Interviewer: The target is ribosomal protein uL18 from Hyphomonas neptunium: MKTSREKLQRRAQRVRTKLRRVAEGRPRLSVSRSHKNISVQIIDDEKGITLASASTLEKEVIASAKSSGNVEAAALVGKAIAERAKKAGVEDVVFDRGGYMFHGRVKALADAAREGGLKF

Our starting binder has 66 residues: QSFLSTSEQIRITESMIHAVQRRLRSGKLSERESELNRMILKILLKIVLPLYQRQAIEEDEEAEQQ

Computed backbone of the complex, before any changes:
């Protein structure tokens, strides 16, 4: 249903804009979730570029998981984004869960990213 | 009863964030003071995020009643 999803996305954008303004350009750890996949980006809003990303769509990221849509896959994405952030010289970020509740796949991703060295 | 609105809580929290950012940019902090202020900034950003989310929900609900 596009109406509910569109409403959620528009609300999340308003919140993201306010958070970026107050954070003074610290990179954002932005989570995006769909039916079977979860992805994450580290975004520099000042420059409008993505510094690092990871997704369950990447076979190498979820090679050990049976499904792209479970907590295990989300944790693998969290581990991958932490490693890639280190290579990009990024350690300190602002977590943006995009209007999703902090549980399940979103929580698993965040916990794994923290274990991998990201600070938020 | 008197209590703070979402907007008032945001204004106060943002003021604290800006103060911490000014201290971090001042160049006058010891290493320990800098680490403490970075920790405080992290906490304040975690506090303000749900306030922005609540505000956005309130805005949407008000618009639906117009």
């Amino acid at each position: 249903m596009k109406t509910s999803r569109e409403k959620l996305q528009r609300r999340a954008q308003r919140v993201r804009t306010k958070l970026r303004r107050v954070a003074e350009g610290r990179p954002r750890l932005s989570v995006s979730r769909s039916h079977k996949n979860i992805s994450v980006q580290i975004i520099d809003d000042e420059k409008g570029i993505t510094l690092a990303s990871a997704s369950t769509l990447e076979k190498e990221v979820i090679a050990s998981a049976k499904s792209s849509g479970n907590v295990e896959a989300a944790a693998l994405v969290g581990k991958a984004i932490a490693e890639r952030a280190k290579k990009a010289g990024v350690e300190d970020v602002v977590f943006d869960r995009g209007g999703y509740m902090f549980h399940g796949r979103v929580k698993a991703l965040a916990d794994a990213a923290r274990e991998g060295g990201l600070k938020f | 009863q008197s209590f703070l609105s979402t907007s008032e809580q945001i204004r106060i929290t943002e003021s604290m964030i800006h103060a911490v950012q000014r201290r971090l940019r001042s160049g006058k902090l010891s290493e320990r003071e800098s680490e403490l202020n970075r920790m405080i900034l992290k906490i304040l950003l975690k506090i303000v995020l749900p306030l922005y989310q609540r505000q956005a929900i309130e805005e949407d609900e008000e618009a639906e009643q117009q």

Where does it sit?

Designer: Against a target helix that runs from basic K7, R11, R14 and K18 to hydrophobic V15, L19 and V22. Every structure and binding effect here is computed, not measured. Each mutant builds on the running best and is compared with it.

Interviewer: Can I order E14->W + Q21->N + K46->W without worrying about losing binding?

Designer: No, predicted binding drops sharply, with no reliable pose. Binder Q21 hydrogen-bonds to target V22's backbone, which shorter asparagine may not reach. The tryptophans replace residues making little contact.

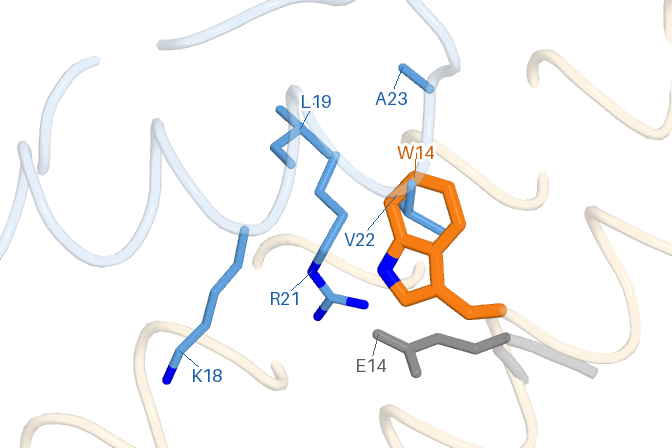
E14->W overlaid on the earlier pose near target R21 and V22, with old side chains gray, new ones orange and target residues blue. Dashes in these pictures mark polar contacts in a single prediction; some don't hold up in repeat predictions, and the text doesn't count them.

Interviewer: Does L41->M + L45->F + E59->R weaken the interaction?

Designer: Yes, it is predicted to, and the placement becomes uncertain. Binder E59 pairs with target R14 and K18, which would probably repel arginine. Phenylalanine may also crowd L45's spot against target A23.

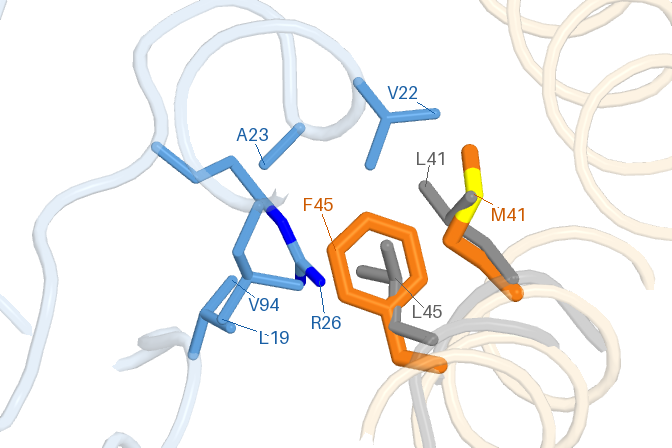
L45->F and L41->M overlaid on the earlier pose near target V22, A23 and R26.

Interviewer: Does K42->F + K46->Q + Q53->E weaken or strengthen binding?

Designer: It strengthens predicted binding and becomes the running best. Neither lysine had a steady partner. In a shifted pose, binder F42 nestles against target F95, F102, R114 and F120, while E53 keeps touching target V15 and adds a salt bridge to R97. Both plausibly help, as may shedding positive charge.

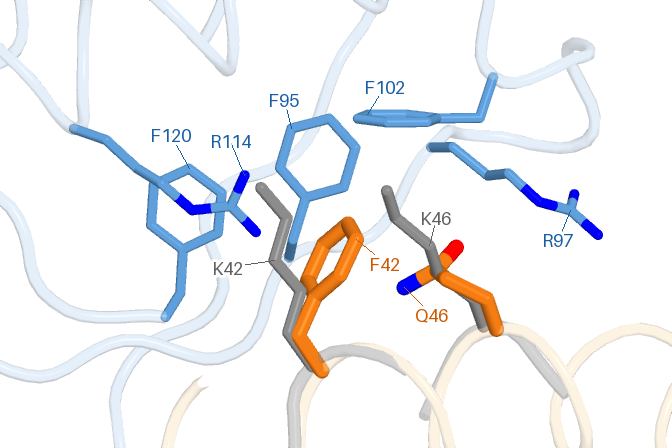
K42->F and K46->Q near target F95, R97, F102 and F120, with the old binder overlaid on the new pose.

Interviewer: Any binding penalty from I10->V + E53->K + E59->K?

Designer: A large predicted one, with no dependable pose. Binder I10 only grazes the target, so the likelier cause is putting lysines where glutamates paired with target R97, R14 and K18.

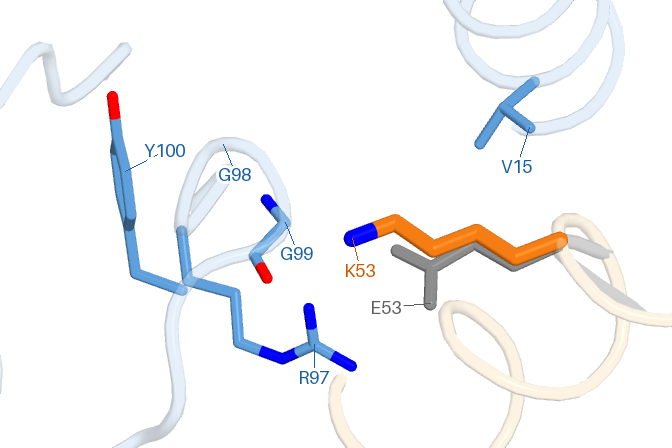
E53->K overlaid on the earlier pose near target V15 and R97.

Interviewer: What happens to affinity with R38->Y + F42->E + L45->F?

Designer: Predicted affinity plunges, and the pose is unresolved. Glutamate at binder 42 seems ill suited to the target's phenylalanine cluster. That may outweigh any relief from removing binder R38 beside target K119.

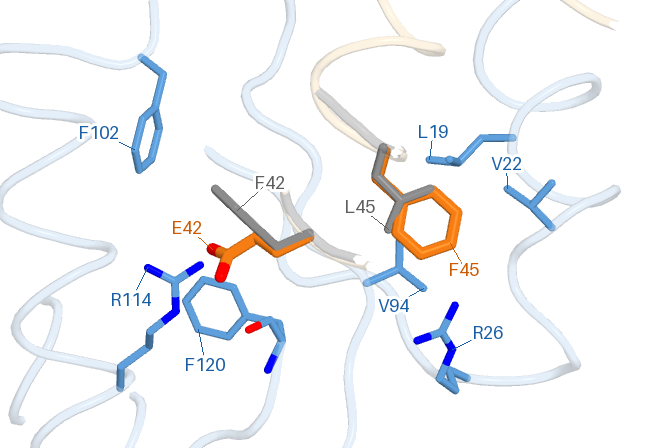
F42->E and L45->F overlaid on the earlier pose near target V22, F102 and F120.

Interviewer: Is E14->R + F42->M + E53->Q safe to order?

Designer: No, binding is expected to fall steeply, and no convincing pose emerges. The binder gives up its aromatic ring and the acids that pair with target R21 and R97, so the blame can't be divided.

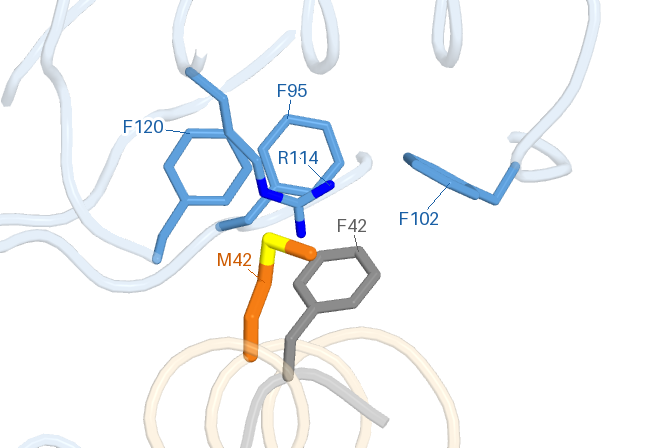
F42->M overlaid on the earlier pose near target F95, F102 and F120.

Interviewer: Does H18->Y + L41->E + I57->E weaken the interaction?

Designer: No, the modelled interaction tightens, making this the running best. Binder 18 and 41 previously just brushed the target. Now Y18 hydrogen-bonds to target R21's backbone and rests on V22, while E41 pairs with target R26 despite nearby E24. Binder 57 still lies against target R11.

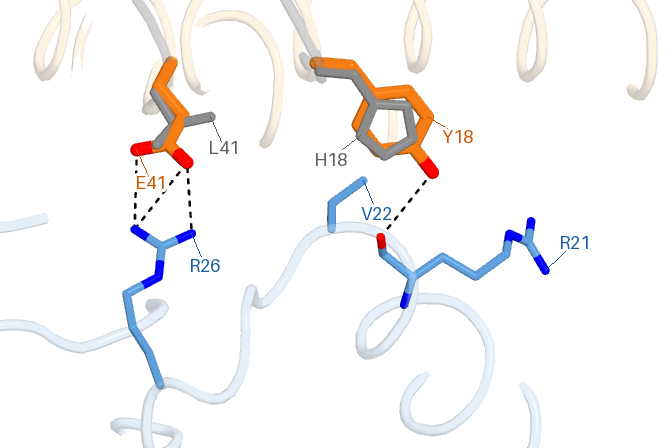
H18->Y and L41->E beside target R21, V22 and R26.

Interviewer: Does Q21->R + P50->D + A56->E weaken or strengthen binding?

Designer: It weakens predicted binding, although all three form salt bridges: binder R21 with target E24, D50 with R97, and E56 with R14 and K18. Meanwhile binder E53 loses target R97, and E59 loses R14. The new acids may simply compete for occupied partners.

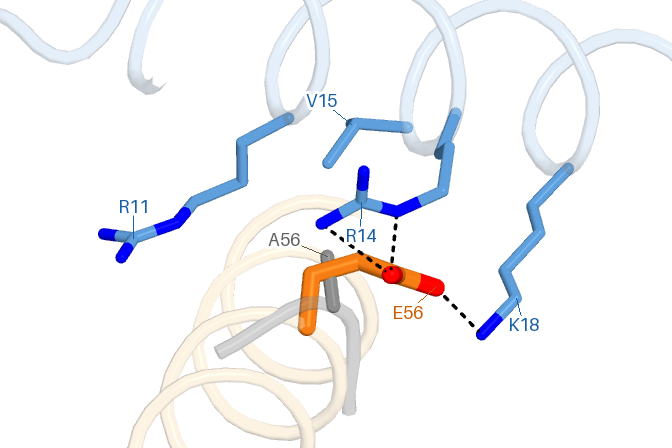
A56->E beside target R11, R14, V15 and K18.

Interviewer: Any penalty from Y18->H + E35->A + E41->L?

Designer: Yes, a predicted penalty. The reversions give up the hydrogen bond to target R21 and the salt bridge to R26. Binder 35 has no steady contact either way, suggesting that Y18, E41 or both contribute.

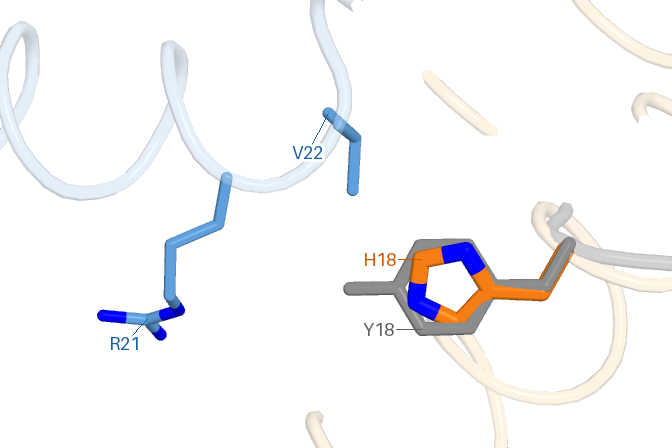
Y18->H beside target R21 and V22.

Interviewer: What happens to affinity with Y18->H + E41->L + F42->M?

Designer: Computed affinity falls a long way. The binder shifts, and M42 finds no lasting partner where F42 met the target's phenylalanines. These reversions cost less in the previous mutant, which points to the ring mattering.

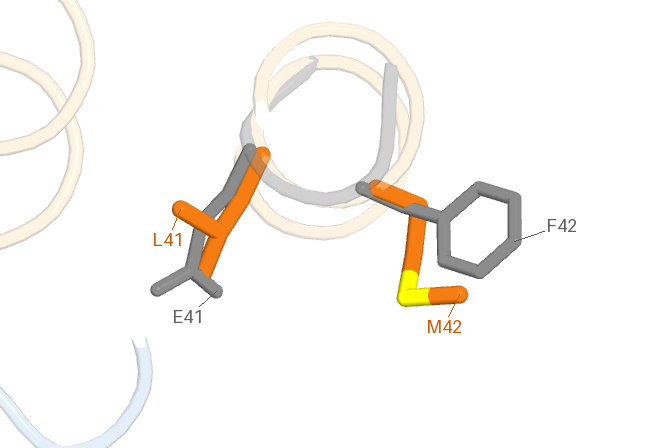
F42->M and E41->L, with the old binder overlaid on the new pose and no target residue close enough to draw.

Interviewer: Can I order I10->E + E14->M + E53->R without losing binding?

Designer: No, expect a severe drop, with no trustworthy pose. Methionine cannot keep binder E14's salt bridge to target R21, and arginine at 53 probably repels target R97.

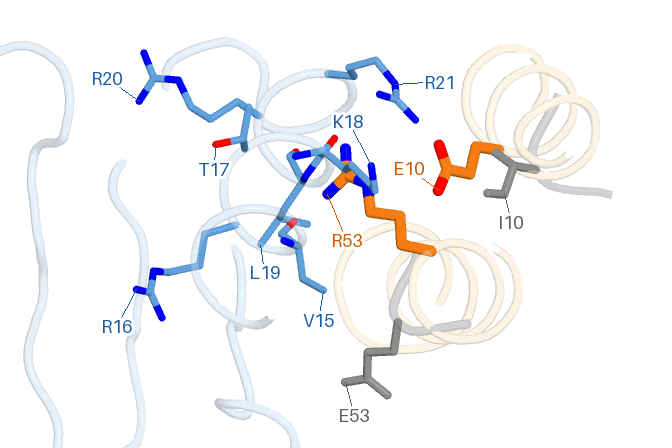
E53->R and I10->E overlaid on the earlier pose near target V15, K18 and R21.

Interviewer: Does Q55->N + E57->K + D60->N weaken the interaction?

Designer: Yes, greatly in the prediction, leaving the placement in doubt. Binder D60 loses the charge that pairs with target R11 and R14, and lysine arrives beside R11. Shortening binder Q55 may also break its hydrogen bond to target K18.

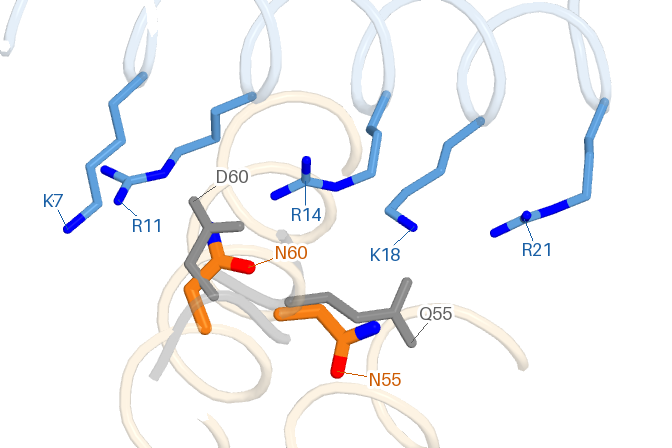
D60->N and Q55->N overlaid on the earlier pose near target R11, R14 and K18.

Interviewer: Does L45->V + P50->A + E61->A weaken or strengthen binding?

Designer: Predicted binding strengthens, and this becomes the running best. The mutated residues' contacts don't explain it, since V45 touches target V22 less than leucine did and the alanines contribute little. Elsewhere, binder Q46 gains a hydrogen bond to target R97, and Y52 gains one to K18's backbone plus contact with V15. Perhaps removing proline lets the second helix settle.

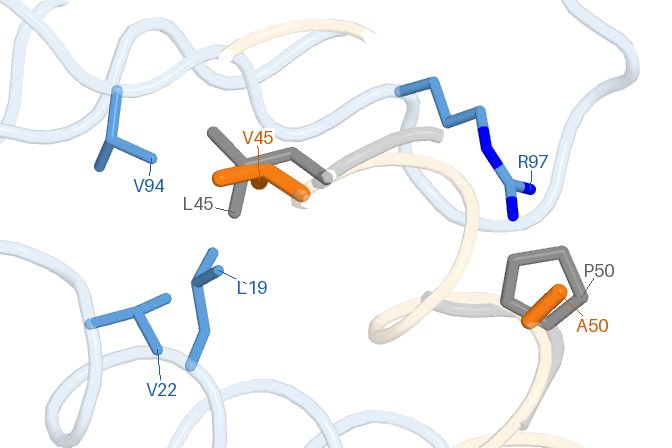
L45->V and P50->A near target L19, V22, V94 and R97.

Interviewer: Any penalty from Y18->R + E41->N + E53->R?

Designer: Yes, the prediction shows one. All three new residues merely skim the target, losing the hydrogen bond to its R21 and the salt bridges to R26 and R97. Added positive charge probably suits this basic surface poorly.

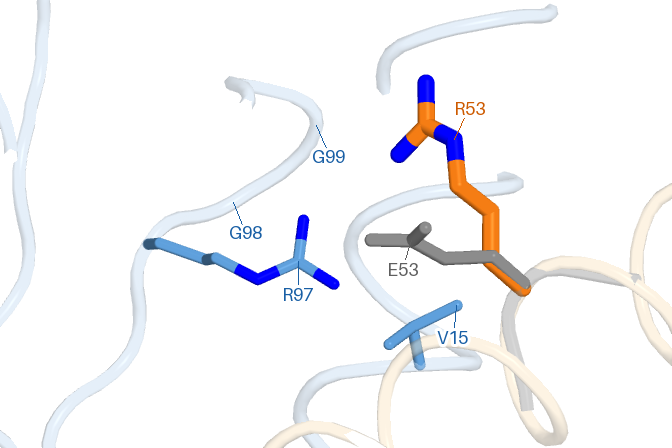
E53->R near target V15, R97 and G99.

Interviewer: What happens to affinity with Y52->K + E59->W + D60->Q?

Designer: Predicted affinity drops heavily, without a credible pose. Binder Y52 covers target V15, K18 and L19, a job lysine likely does badly. The acids pairing with target R11, R14 and K18 disappear too.

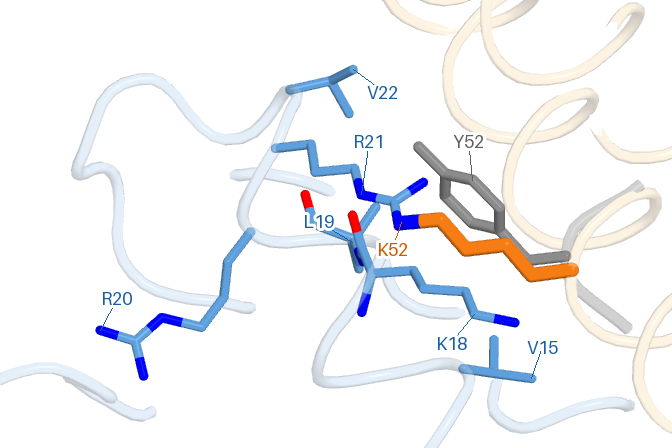
Y52->K overlaid on the earlier pose near target V15, K18 and L19.

Interviewer: Can I order R38->K + E41->D + F42->V without worry?

Designer: No, binding likely drops. Binder D41 still pairs with target R26, and R38 had little contact to lose. But V42 reaches only F120 of the target's cluster, so its smaller size is the main suspect.

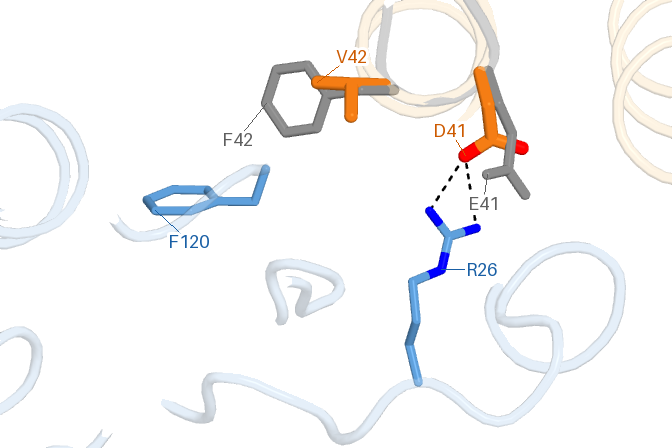
F42->V and E41->D near target R26 and F120, with the old binder overlaid on the new pose.

Interviewer: Which design comes out best overall?

Designer: The one carrying H18->Y + L41->E + K42->F + L45->V + K46->Q + P50->A + Q53->E + I57->E + E61->A. Its predicted binding is far better than the start's, with a confidently modelled interface: QSFLSTSEQIRITESMIYAVQRRLRSGKLSERESELNRMIEFILVQIVLALYERQAEEEDAEAEQQ

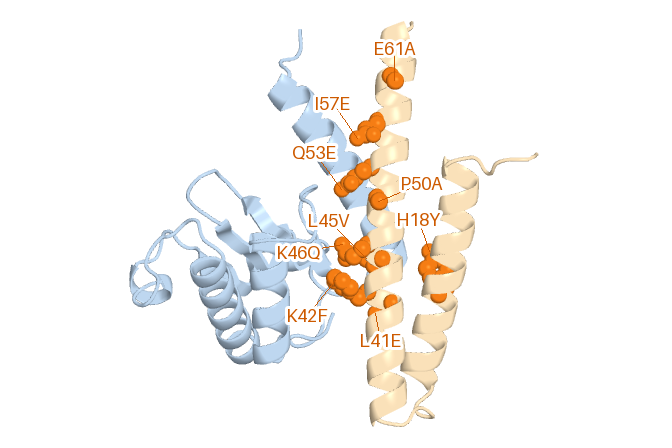
The final complex, with the target pale blue, the binder pale orange and side chains changed from the start as orange spheres.

Interviewer: So what does this target want?

Designer: The predictions favor aromatic anchors surrounded by well-placed acids. Binder F42 meets the target's phenylalanine cluster, Y52 and L49 cover its V15 and L19 patch, and Y18 and I17 rest on its V22. Acids belong at binder 14 for target R21, 41 for R26, 53 for R97, and 59, 60 and 64 for the stretch from K7 to K18. Binder glutamines 21, 46 and 55 supply hydrogen bonds.

The predictions argue against positive charge at binder 53, 57 or 59, replacing the ring at 42, phenylalanine at 45, and extra acids competing for the same partners. Since the mutations came in groups, each single-position preference remains an inference.